# Refining a helical minibinder against an oxidoreductase

A tyrosine on a helix, with a phenylalanine and several arginines in the same patch, marks this site on an oxidoreductase from a Gammaproteobacteria bacterium. The structures and outcomes below are all computed, with no experiment behind them.

Target sequence: MLINNSGESLEERWQSIDDEQPTSEGNITISVTRWLREKENLLSHKGKIGLRIQGDTAIEALEDDLNHFELVVPEFPKYTDGRNFSLARILRKRFHFSGELRASGDILADQLFYLKRVGVDSFDLDEERIPFAKQSLNELSVRYQTSSDIDTTIFQRRG

Starting binder: SEEEKELIKELEEILYQLWTELWKHKEKHGKPNKEAFDLYMDMYDALDDLDFEAFEENLKKIRAILAQ

Predicted starting complex, target first:
């Protein structure tokens, strides 16, 4: 279930391509392994390209390639794994990635608060976690605005 | 420097492990500890600024919270 960092549903416009699958037309996401193996061929692709990354991705080696991607997707194998959180931050703060940053996989609704703070734009969540996602994202928004206006409570800011 | 790069990598490993501990502590207590998560985010800012003293100070504070 795809949502933006305001908790609104998004239409999926990207097709995930497995490493052995032929690429399709349109907007596709590919693994780091496939990008590194097939970059020259992928540069002729007639749609947008996104990159799926893992916590152990050596993202520094990809810094010069980032301008080819409209989307980067850190995939969380477990919600307790902090490496993808760190990668999301590195992409925004160190490498200044300006495309869409999407967190996917095993992510808790109350983690969205911190992922949004480091610059994540969208979330691909299990359906059971969606009911709390909007609440968690609103808590982050109210909290930042409250720090600039001490007369406003976090509940009044929501509403 | 190469020595700073190695130190930064070591501090990043601490941040990876601390993320695990923060969420396990939240599971144990039923809610996230706001102060601990704020300090955690401040540790990333300290690392960006190469402020290793602030990083260490915040790490000590977080570990004291998580010990409870």
């Amino acid at each position: 279930m795809l949502i933006n960092n305001s908790g609104e549903s998004l239409e999926e416009r990207w097709q995930s391509i497995d490493d052995e699958q032929p690429t399709s037309e349109g907007n596709i996401t590919i693994s780091v392994t496939r990008w590194l193996r097939e970059k020259e061929n992928l540069l002729s692709h007639k749609g947008k390209i996104g990159l799926r990354i893992q916590g152990d991705t050596a993202i520094e080696a990809l810094e010069d390639d980032l301008n080819h991607f409209e989307l980067v997707v850190p995939e969380f194998p477990k919600y307790t794994d902090g490496r993808n959180f760190s990668l999301a931050r590195i992409l925004r703060k160190r490498f200044h990635f300006s495309g869409e940053l999407r967190a996917s996989g095993d992510i808790l609704a109350d983690q969205l608060f911190y992922l949004k703070r480091v610059g994540v734009d969208s979330f691909d969540l299990d359906e059971e976690r969606i009911p709390f996602a909007k609440q968690s994202l609103n808590e982050l928004s109210v909290r930042y605005q409250t720090s600039s206006d001490i007369d406003t409570t976090i509940f009044q800011r929501r509403g | 420097s190469e020595e700073e790069k190695e130190l930064i990598k070591e501090l990043e490993e601490i941040l990876y492990q601390l993320w695990t501990e923060l969420w396990k502590h939240k599971e144990k207590h039923g809610k996230p500890n706001k102060e601990a998560f704020d300090l955690y985010m401040d540790m990333y800012d300290a690392l960006d600024d190469l402020d290793f003293e602030a990083f260490e100070e915040n790490l000590k504070k977080i570990r004291a919270i998580l010990a409870q």

The binder has three helices, and the first two face the site. Glu60, Glu63 and all residues numbered 79 or higher belong to the target; the others named are the binder's. Each candidate is built on, and compared with, the best design so far, called the baseline.

## Candidate 1

With Gln17→Asn, Lys26→Tyr and Met41→Phe, the model suggests tighter binding, so this becomes the baseline. Phe41 keeps methionine's contacts with the target's Phe85, Arg117 and Val118 and adds Tyr114, plausibly suiting these aromatic neighbours. Tyr26 trades a salt bridge to Asp110 for a hydrogen bond and packs against Leu108. Position 17 makes no lasting contact.

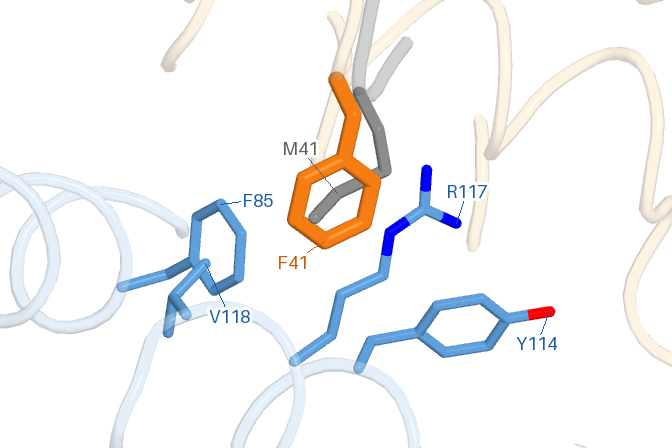
Met41→Phe beside Phe85, Tyr114, Arg117 and Val118, with the old side chain gray, the new one orange and target residues blue. These views use one predicted model apiece and draw its polar contacts as dashes; only those that persist from model to model count as bonds in the text.

## Candidate 2

Trp23→Met, Phe41→Met and Tyr44→Glu are predicted to reduce affinity sharply. The binder shifts, and Met23 lacks tryptophan's contacts with the target's Asp110, Gln111 and Tyr114. Met41 loses Val118, while Glu44 gives up Phe85 for a salt bridge to Arg89. Removing so much aromatic surface probably outweighs that pairing.

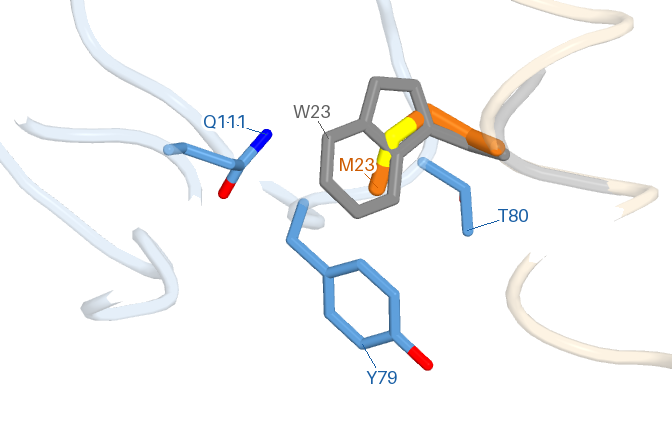
Trp23→Met near Tyr79, Thr80 and Gln111, with the old binder laid onto the new pose.

## Candidate 3

After Trp19→Tyr and Trp23→His, the modelled interface is far less stable. Tyr19 hydrogen-bonds to the target's Gln111 instead of Tyr79's backbone, and His23 reaches only Tyr79 and Thr80 as the binder moves. The smaller rings may not span this surface.

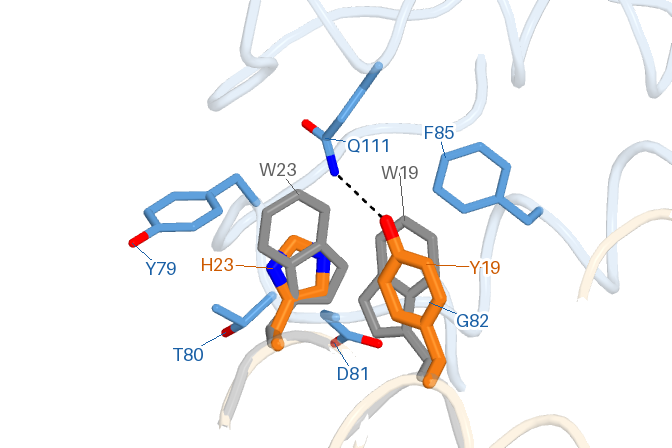
Trp19→Tyr and Trp23→His near Tyr79, Thr80, Phe85 and Gln111, with the old binder overlaid on the new pose.

## Candidate 4

In the computational screen, Trp23→Asn, Phe41→Trp and Asp45→Glu weaken binding greatly. No reliable placement emerges, so the new contacts are unknown. Small, polar asparagine seems a poor substitute for a ring reaching from Tyr79 to Tyr114, but the other swaps may contribute.

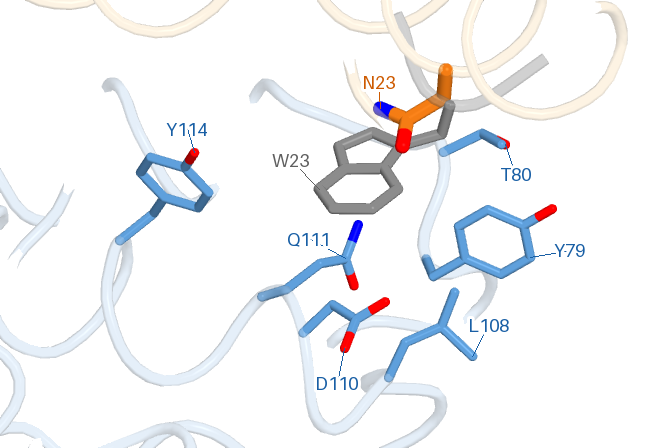
Trp23→Asn with Tyr79, Asp110, Gln111 and Tyr114.

## Candidate 5

Lys34→Phe, Phe41→Met and Tyr44→Glu give a binder predicted to be much looser. In a shifted pose, Met41 and Glu44 both lose the target's Phe85, and Phe34 finds no partner. Trp23 is intact here, suggesting that the aromatics on helix 2 matter too.

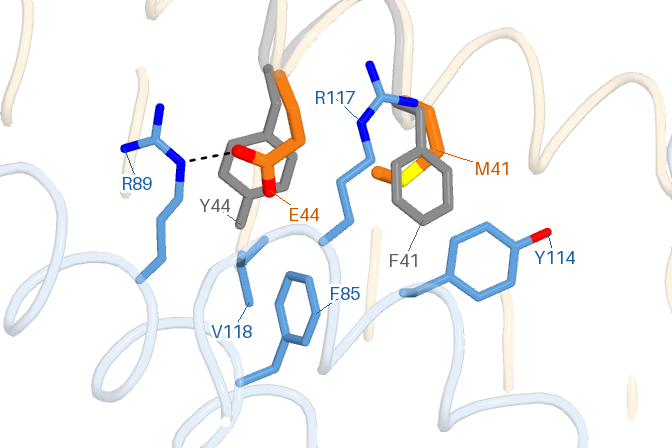
Phe41→Met and Tyr44→Glu near Phe85, Arg89 and Tyr114, with the old binder overlaid on the new pose.

## Candidate 6

Thr20→Asn, Trp23→Leu and Tyr44→Gln are expected to lower affinity greatly. They replace a threonine bonded to Thr80's backbone and two packing aromatics. The model cannot place this binder confidently, leaving the cause unresolved.

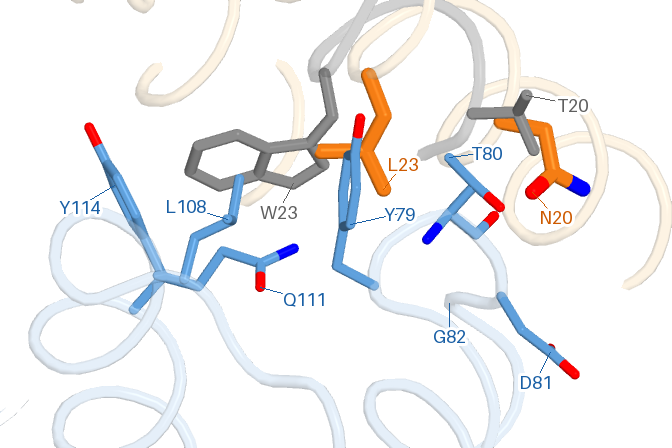
Trp23→Leu and Thr20→Asn near Tyr79, Thr80, Gln111 and Tyr114.

## Candidate 7

With Lys9→Ile, Tyr16→Gly and Ala36→Leu, the computed interface is more stable, and all three carry forward. Tyr16 lay against the target's Arg83 and Ser86; Gly16 instead hydrogen-bonds to Ser86 through its backbone. Losing the ring may let helix 1 settle closer, as Glu12 now meets Ile90 and Leu15 meets Arg89. Ile9 only grazes Arg94, and Leu36 has no lasting contact.

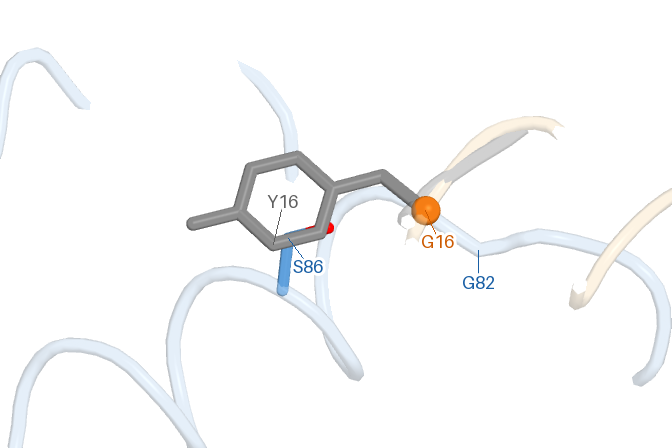
Tyr16→Gly beside Gly82 and Ser86, with the old binder overlaid on the new pose.

## Candidate 8

The screen predicts little change in binding from Leu15→Met, Glu56→Tyr and Lys61→Glu, so the baseline stays. The pose shifts and position 15 loses the target's Arg89, apparently at little cost. The other swaps lie on helix 3, without steady target contacts.

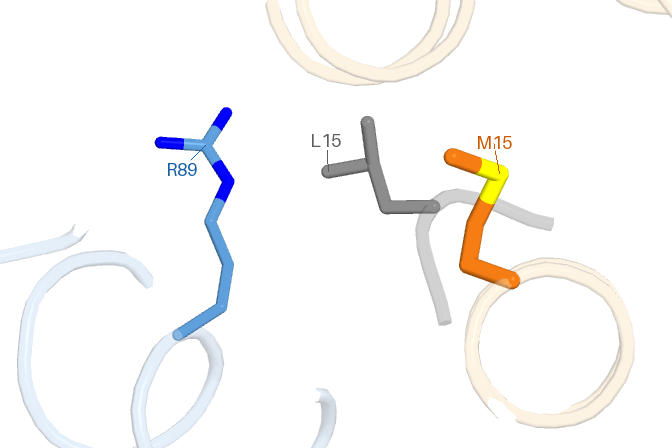
Leu15→Met beside Arg89.

## Candidate 9

Glu13→Lys and Phe55→Trp yield a predicted tighter binder, which becomes the baseline. Glu13 had no steady partner, whereas Lys13 forms a salt bridge with the target's Glu60 and packs against Ile90. Nearby, Lys5 pairs with Glu63 and Ile8 meets Arg94. Positive charge plausibly suits this acidic edge, although an indirect effect of Trp55 on helix 3 remains possible.

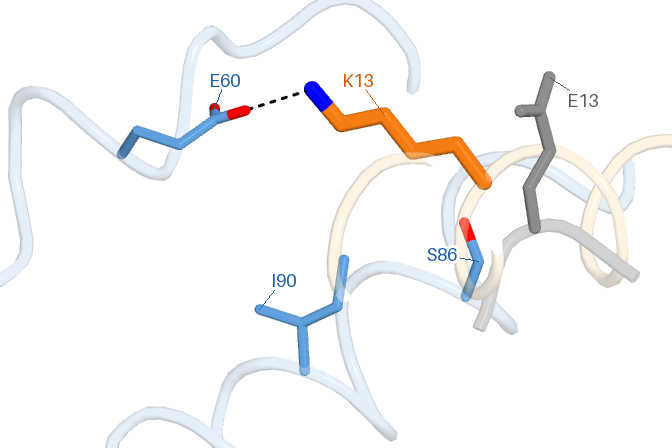
Glu13→Lys with Glu60, Ser86 and Ile90.

## Candidate 10

Ile9→Lys, Trp23→Met and Phe41→Met are predicted to cut affinity steeply. Lys9 loses the target's Phe95, and Met23 touches only Tyr79 and Thr80, abandoning the stretch from Leu108 to Tyr114. Met41 keeps phenylalanine's partners, but the binder shifts and its salt bridges to Glu60 and Glu63 break.

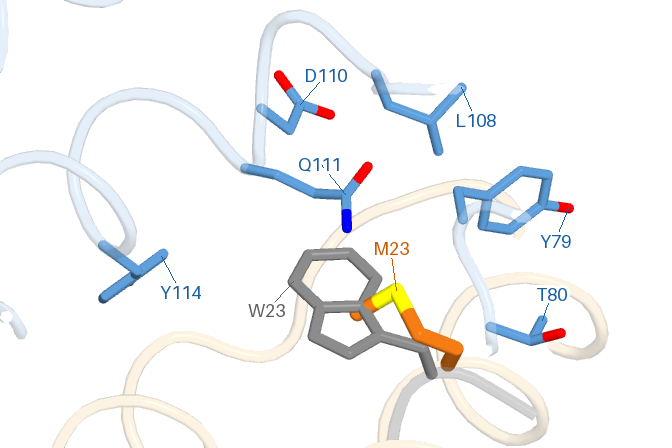
Trp23→Met with Tyr79, Thr80, Leu108 and Tyr114.

## Candidate 11

Glu12→Met and Gly16→Asn leave the modelled interface much less stable. Met12 cannot replace glutamate's salt bridges to the target's Arg89 and Arg94. Asn16 hydrogen-bonds to Ser86, but its added bulk may displace helix 1, where Lys13 loses Glu60.

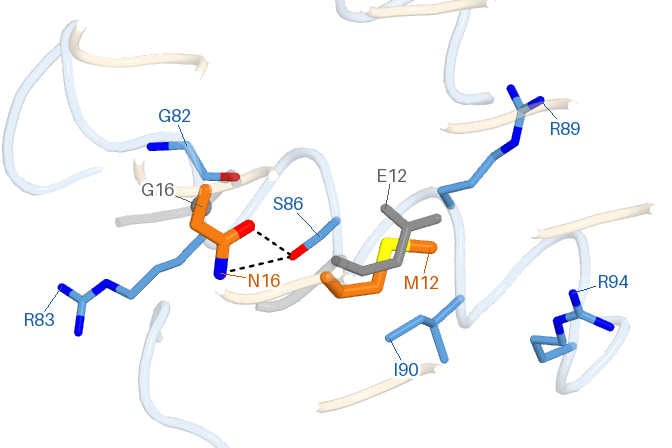
Glu12→Met and Gly16→Asn near Arg83, Ser86, Arg89 and Arg94.

## Candidate 12

In the screen, Glu21→Asp leaves predicted binding about the same and is not kept. This helix 1 position retains its charge and makes no lasting target contact in either form.

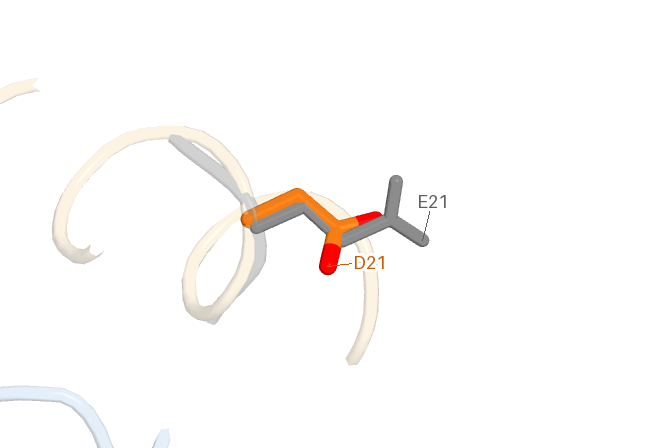
Glu21→Asp, with no target residue close enough to draw.

## Candidate 13

With Ile8→Lys, Pro32→Leu and Tyr44→Trp, the model suggests far looser binding. Lys8 loses isoleucine's packing against the target's Arg94, whose charge may repel it, and the Lys5–Glu63 and Glu12–Arg89 salt bridges disappear. Leu32, in a loop, gains Tyr114 and Trp44 adds Ser86, apparently without compensating.

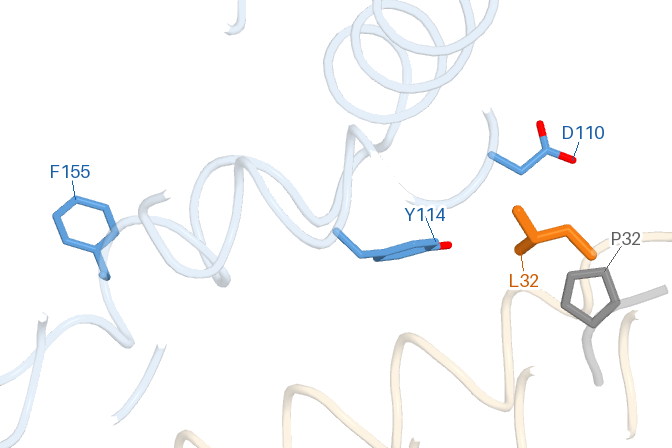
Pro32→Leu near Asp110, Tyr114 and Phe155.

## Candidate 14

Gly16→Tyr is predicted to reduce affinity greatly. The ring returns to the target's Arg83 and Ser86, and Trp19 regains contacts from Tyr79 to Asp81, but Lys5, Ile8 and Ile9 lose Glu63, Arg94 and Glu60, respectively. This lone swap suggests that bulk here keeps the start of helix 1 off the target.

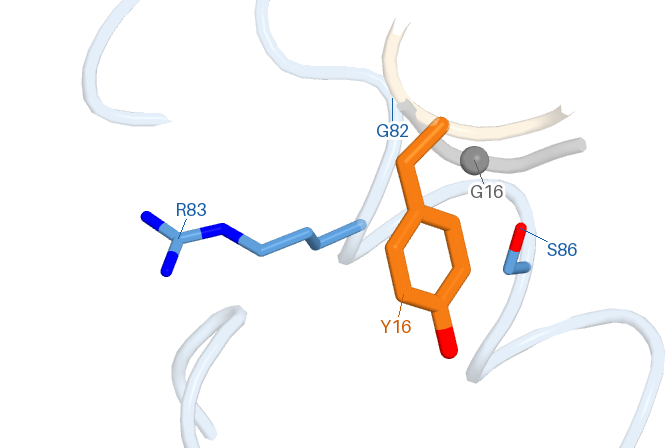
Gly16→Tyr beside Gly82, Arg83 and Ser86.

## Candidate 15

After Phe37→Thr, the computed interface is more stable, making this the baseline. Threonine still packs against the target's Tyr114, while Phe41 gains Val118, Tyr44 forms a backbone hydrogen bond with Arg89, and Asp48 pairs with Lys93. The smaller side chain may let helix 2 seat better, despite some lost packing on helix 1.

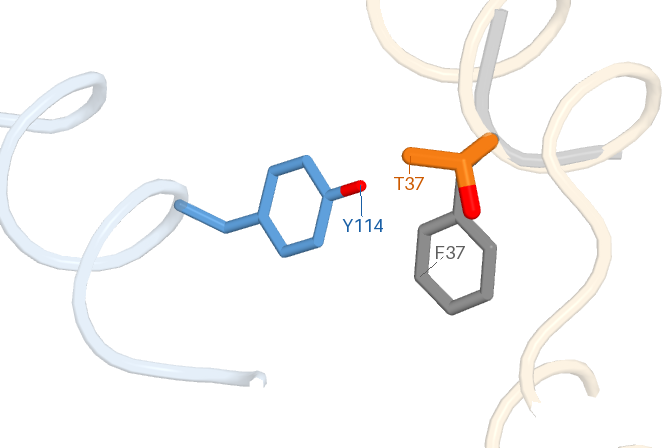
Phe37→Thr beside Tyr114, with the old binder overlaid on the new pose.

## Candidate 16

The screen predicts essentially unchanged binding for Glu27→Ser and Asn33→Ile, and neither is kept. Ser27 still touches the target's Tyr79 but loses the hydrogen bond to it, along with Thr80 and Phe155. A new Thr37–Tyr114 hydrogen bond may compensate. Loop position 33 has no steady partner.

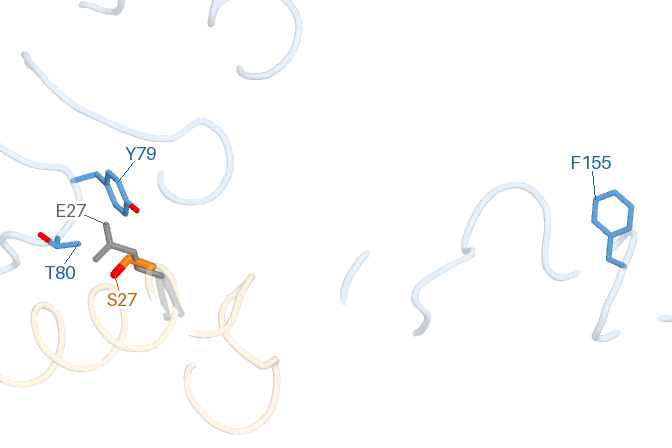
Glu27→Ser with Tyr79, Thr80 and Phe155.

## Candidate 17

Ile8→Leu, Lys24→Arg and Glu27→Gln give a binder modelled as on par with the baseline, which stays. These conservative swaps preserve most contacts: Leu8 packs against the target's Arg94, Arg24 against Thr80, and Gln27 still hydrogen-bonds to Tyr79.

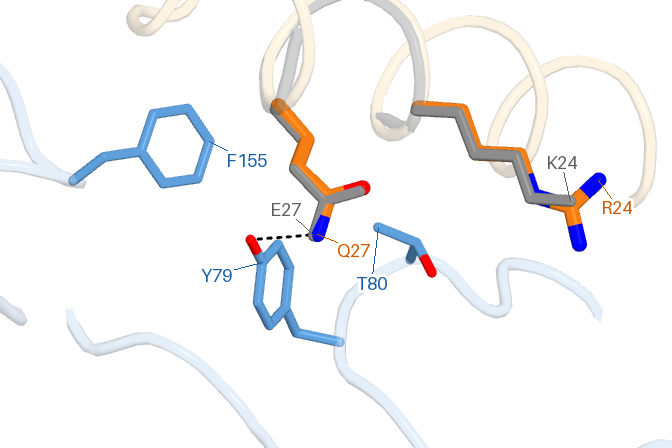
Glu27→Gln and Lys24→Arg near Tyr79, Thr80 and Phe155.

## Candidate 18

Glu12→Leu, Tyr44→Asp and Asp48→Glu are expected to reduce affinity. Leu12 keeps its packing but forfeits salt bridges to the target's Arg89 and Arg94. Asp44 and Glu48 both pair with Arg89, while position 48 loses Lys93 and Arg94. Concentrating charge on one arginine seems to serve this basic patch less well.

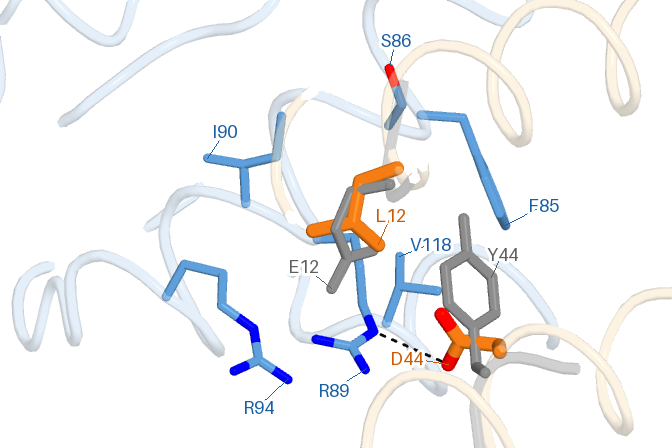
Glu12→Leu and Tyr44→Asp near Arg89, Ile90 and Arg94.

## Candidate 19

With Leu15→Ile, the predicted interface is less stable. Leucine had no steady target contact and isoleucine only brushes Ser86, so local contacts explain little. Branching near the backbone may disturb helix 1, where Thr20 loses its bond to Gly82, Trp23 loses Tyr114 and Lys24 loses Thr80.

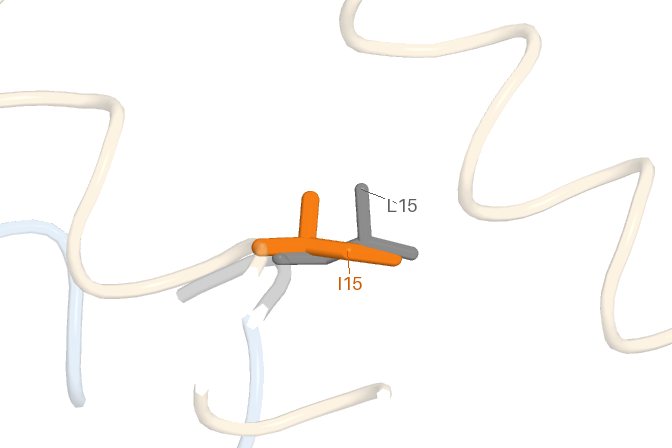
Leu15→Ile, with no target residue near enough to show.

## The resulting design

Candidate 15 is the best overall, with a confidently modelled interface and predicted binding far better than the start. It carries Lys9→Ile, Glu13→Lys, Tyr16→Gly, Gln17→Asn, Lys26→Tyr, Ala36→Leu, Phe37→Thr, Met41→Phe and Phe55→Trp.

Final binder: SEEEKELIIELEKILGNLWTELWKHYEKHGKPNKELTDLYFDMYDALDDLDFEAWEENLKKIRAILAQ

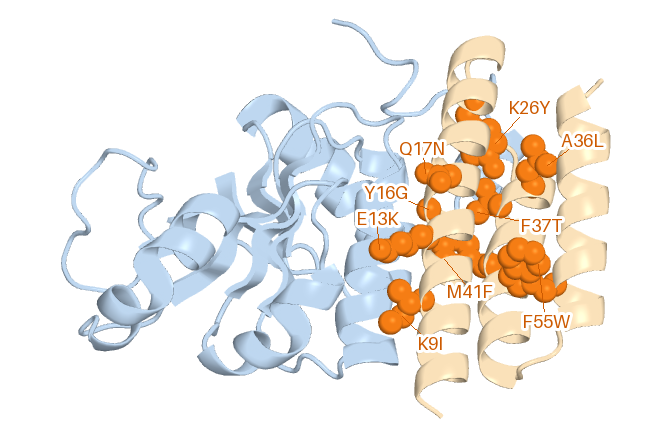
The whole final complex, with the target pale blue, the binder pale orange and side chains that differ from the start as orange spheres.

## What this target wants

The predictions favor an aromatic centre, with the binder's Trp19, Trp23 and Phe41 covering the target's surface around Phe85 and Tyr114, and Tyr44 lying against Arg89. Every candidate that replaces one of these baseline residues fares worse, though always with other swaps present.

Around that centre, they favor matched charges: Glu12 and Asp48 facing the target's Arg89, Lys93 and Arg94, and Lys5 and Lys13 facing Glu63 and Glu60. Aliphatic side chains at 8 and 9 suit Arg94's stem and Phe95, while position 27 tolerates several polar residues.

Single swaps give the clearest guidance, favoring glycine over tyrosine at 16, threonine over phenylalanine at 37, and leucine over isoleucine at 15. On these predictions, avoid crowding the target's Ser86, shrinking the central aromatics or stripping the acids that face its basic patch.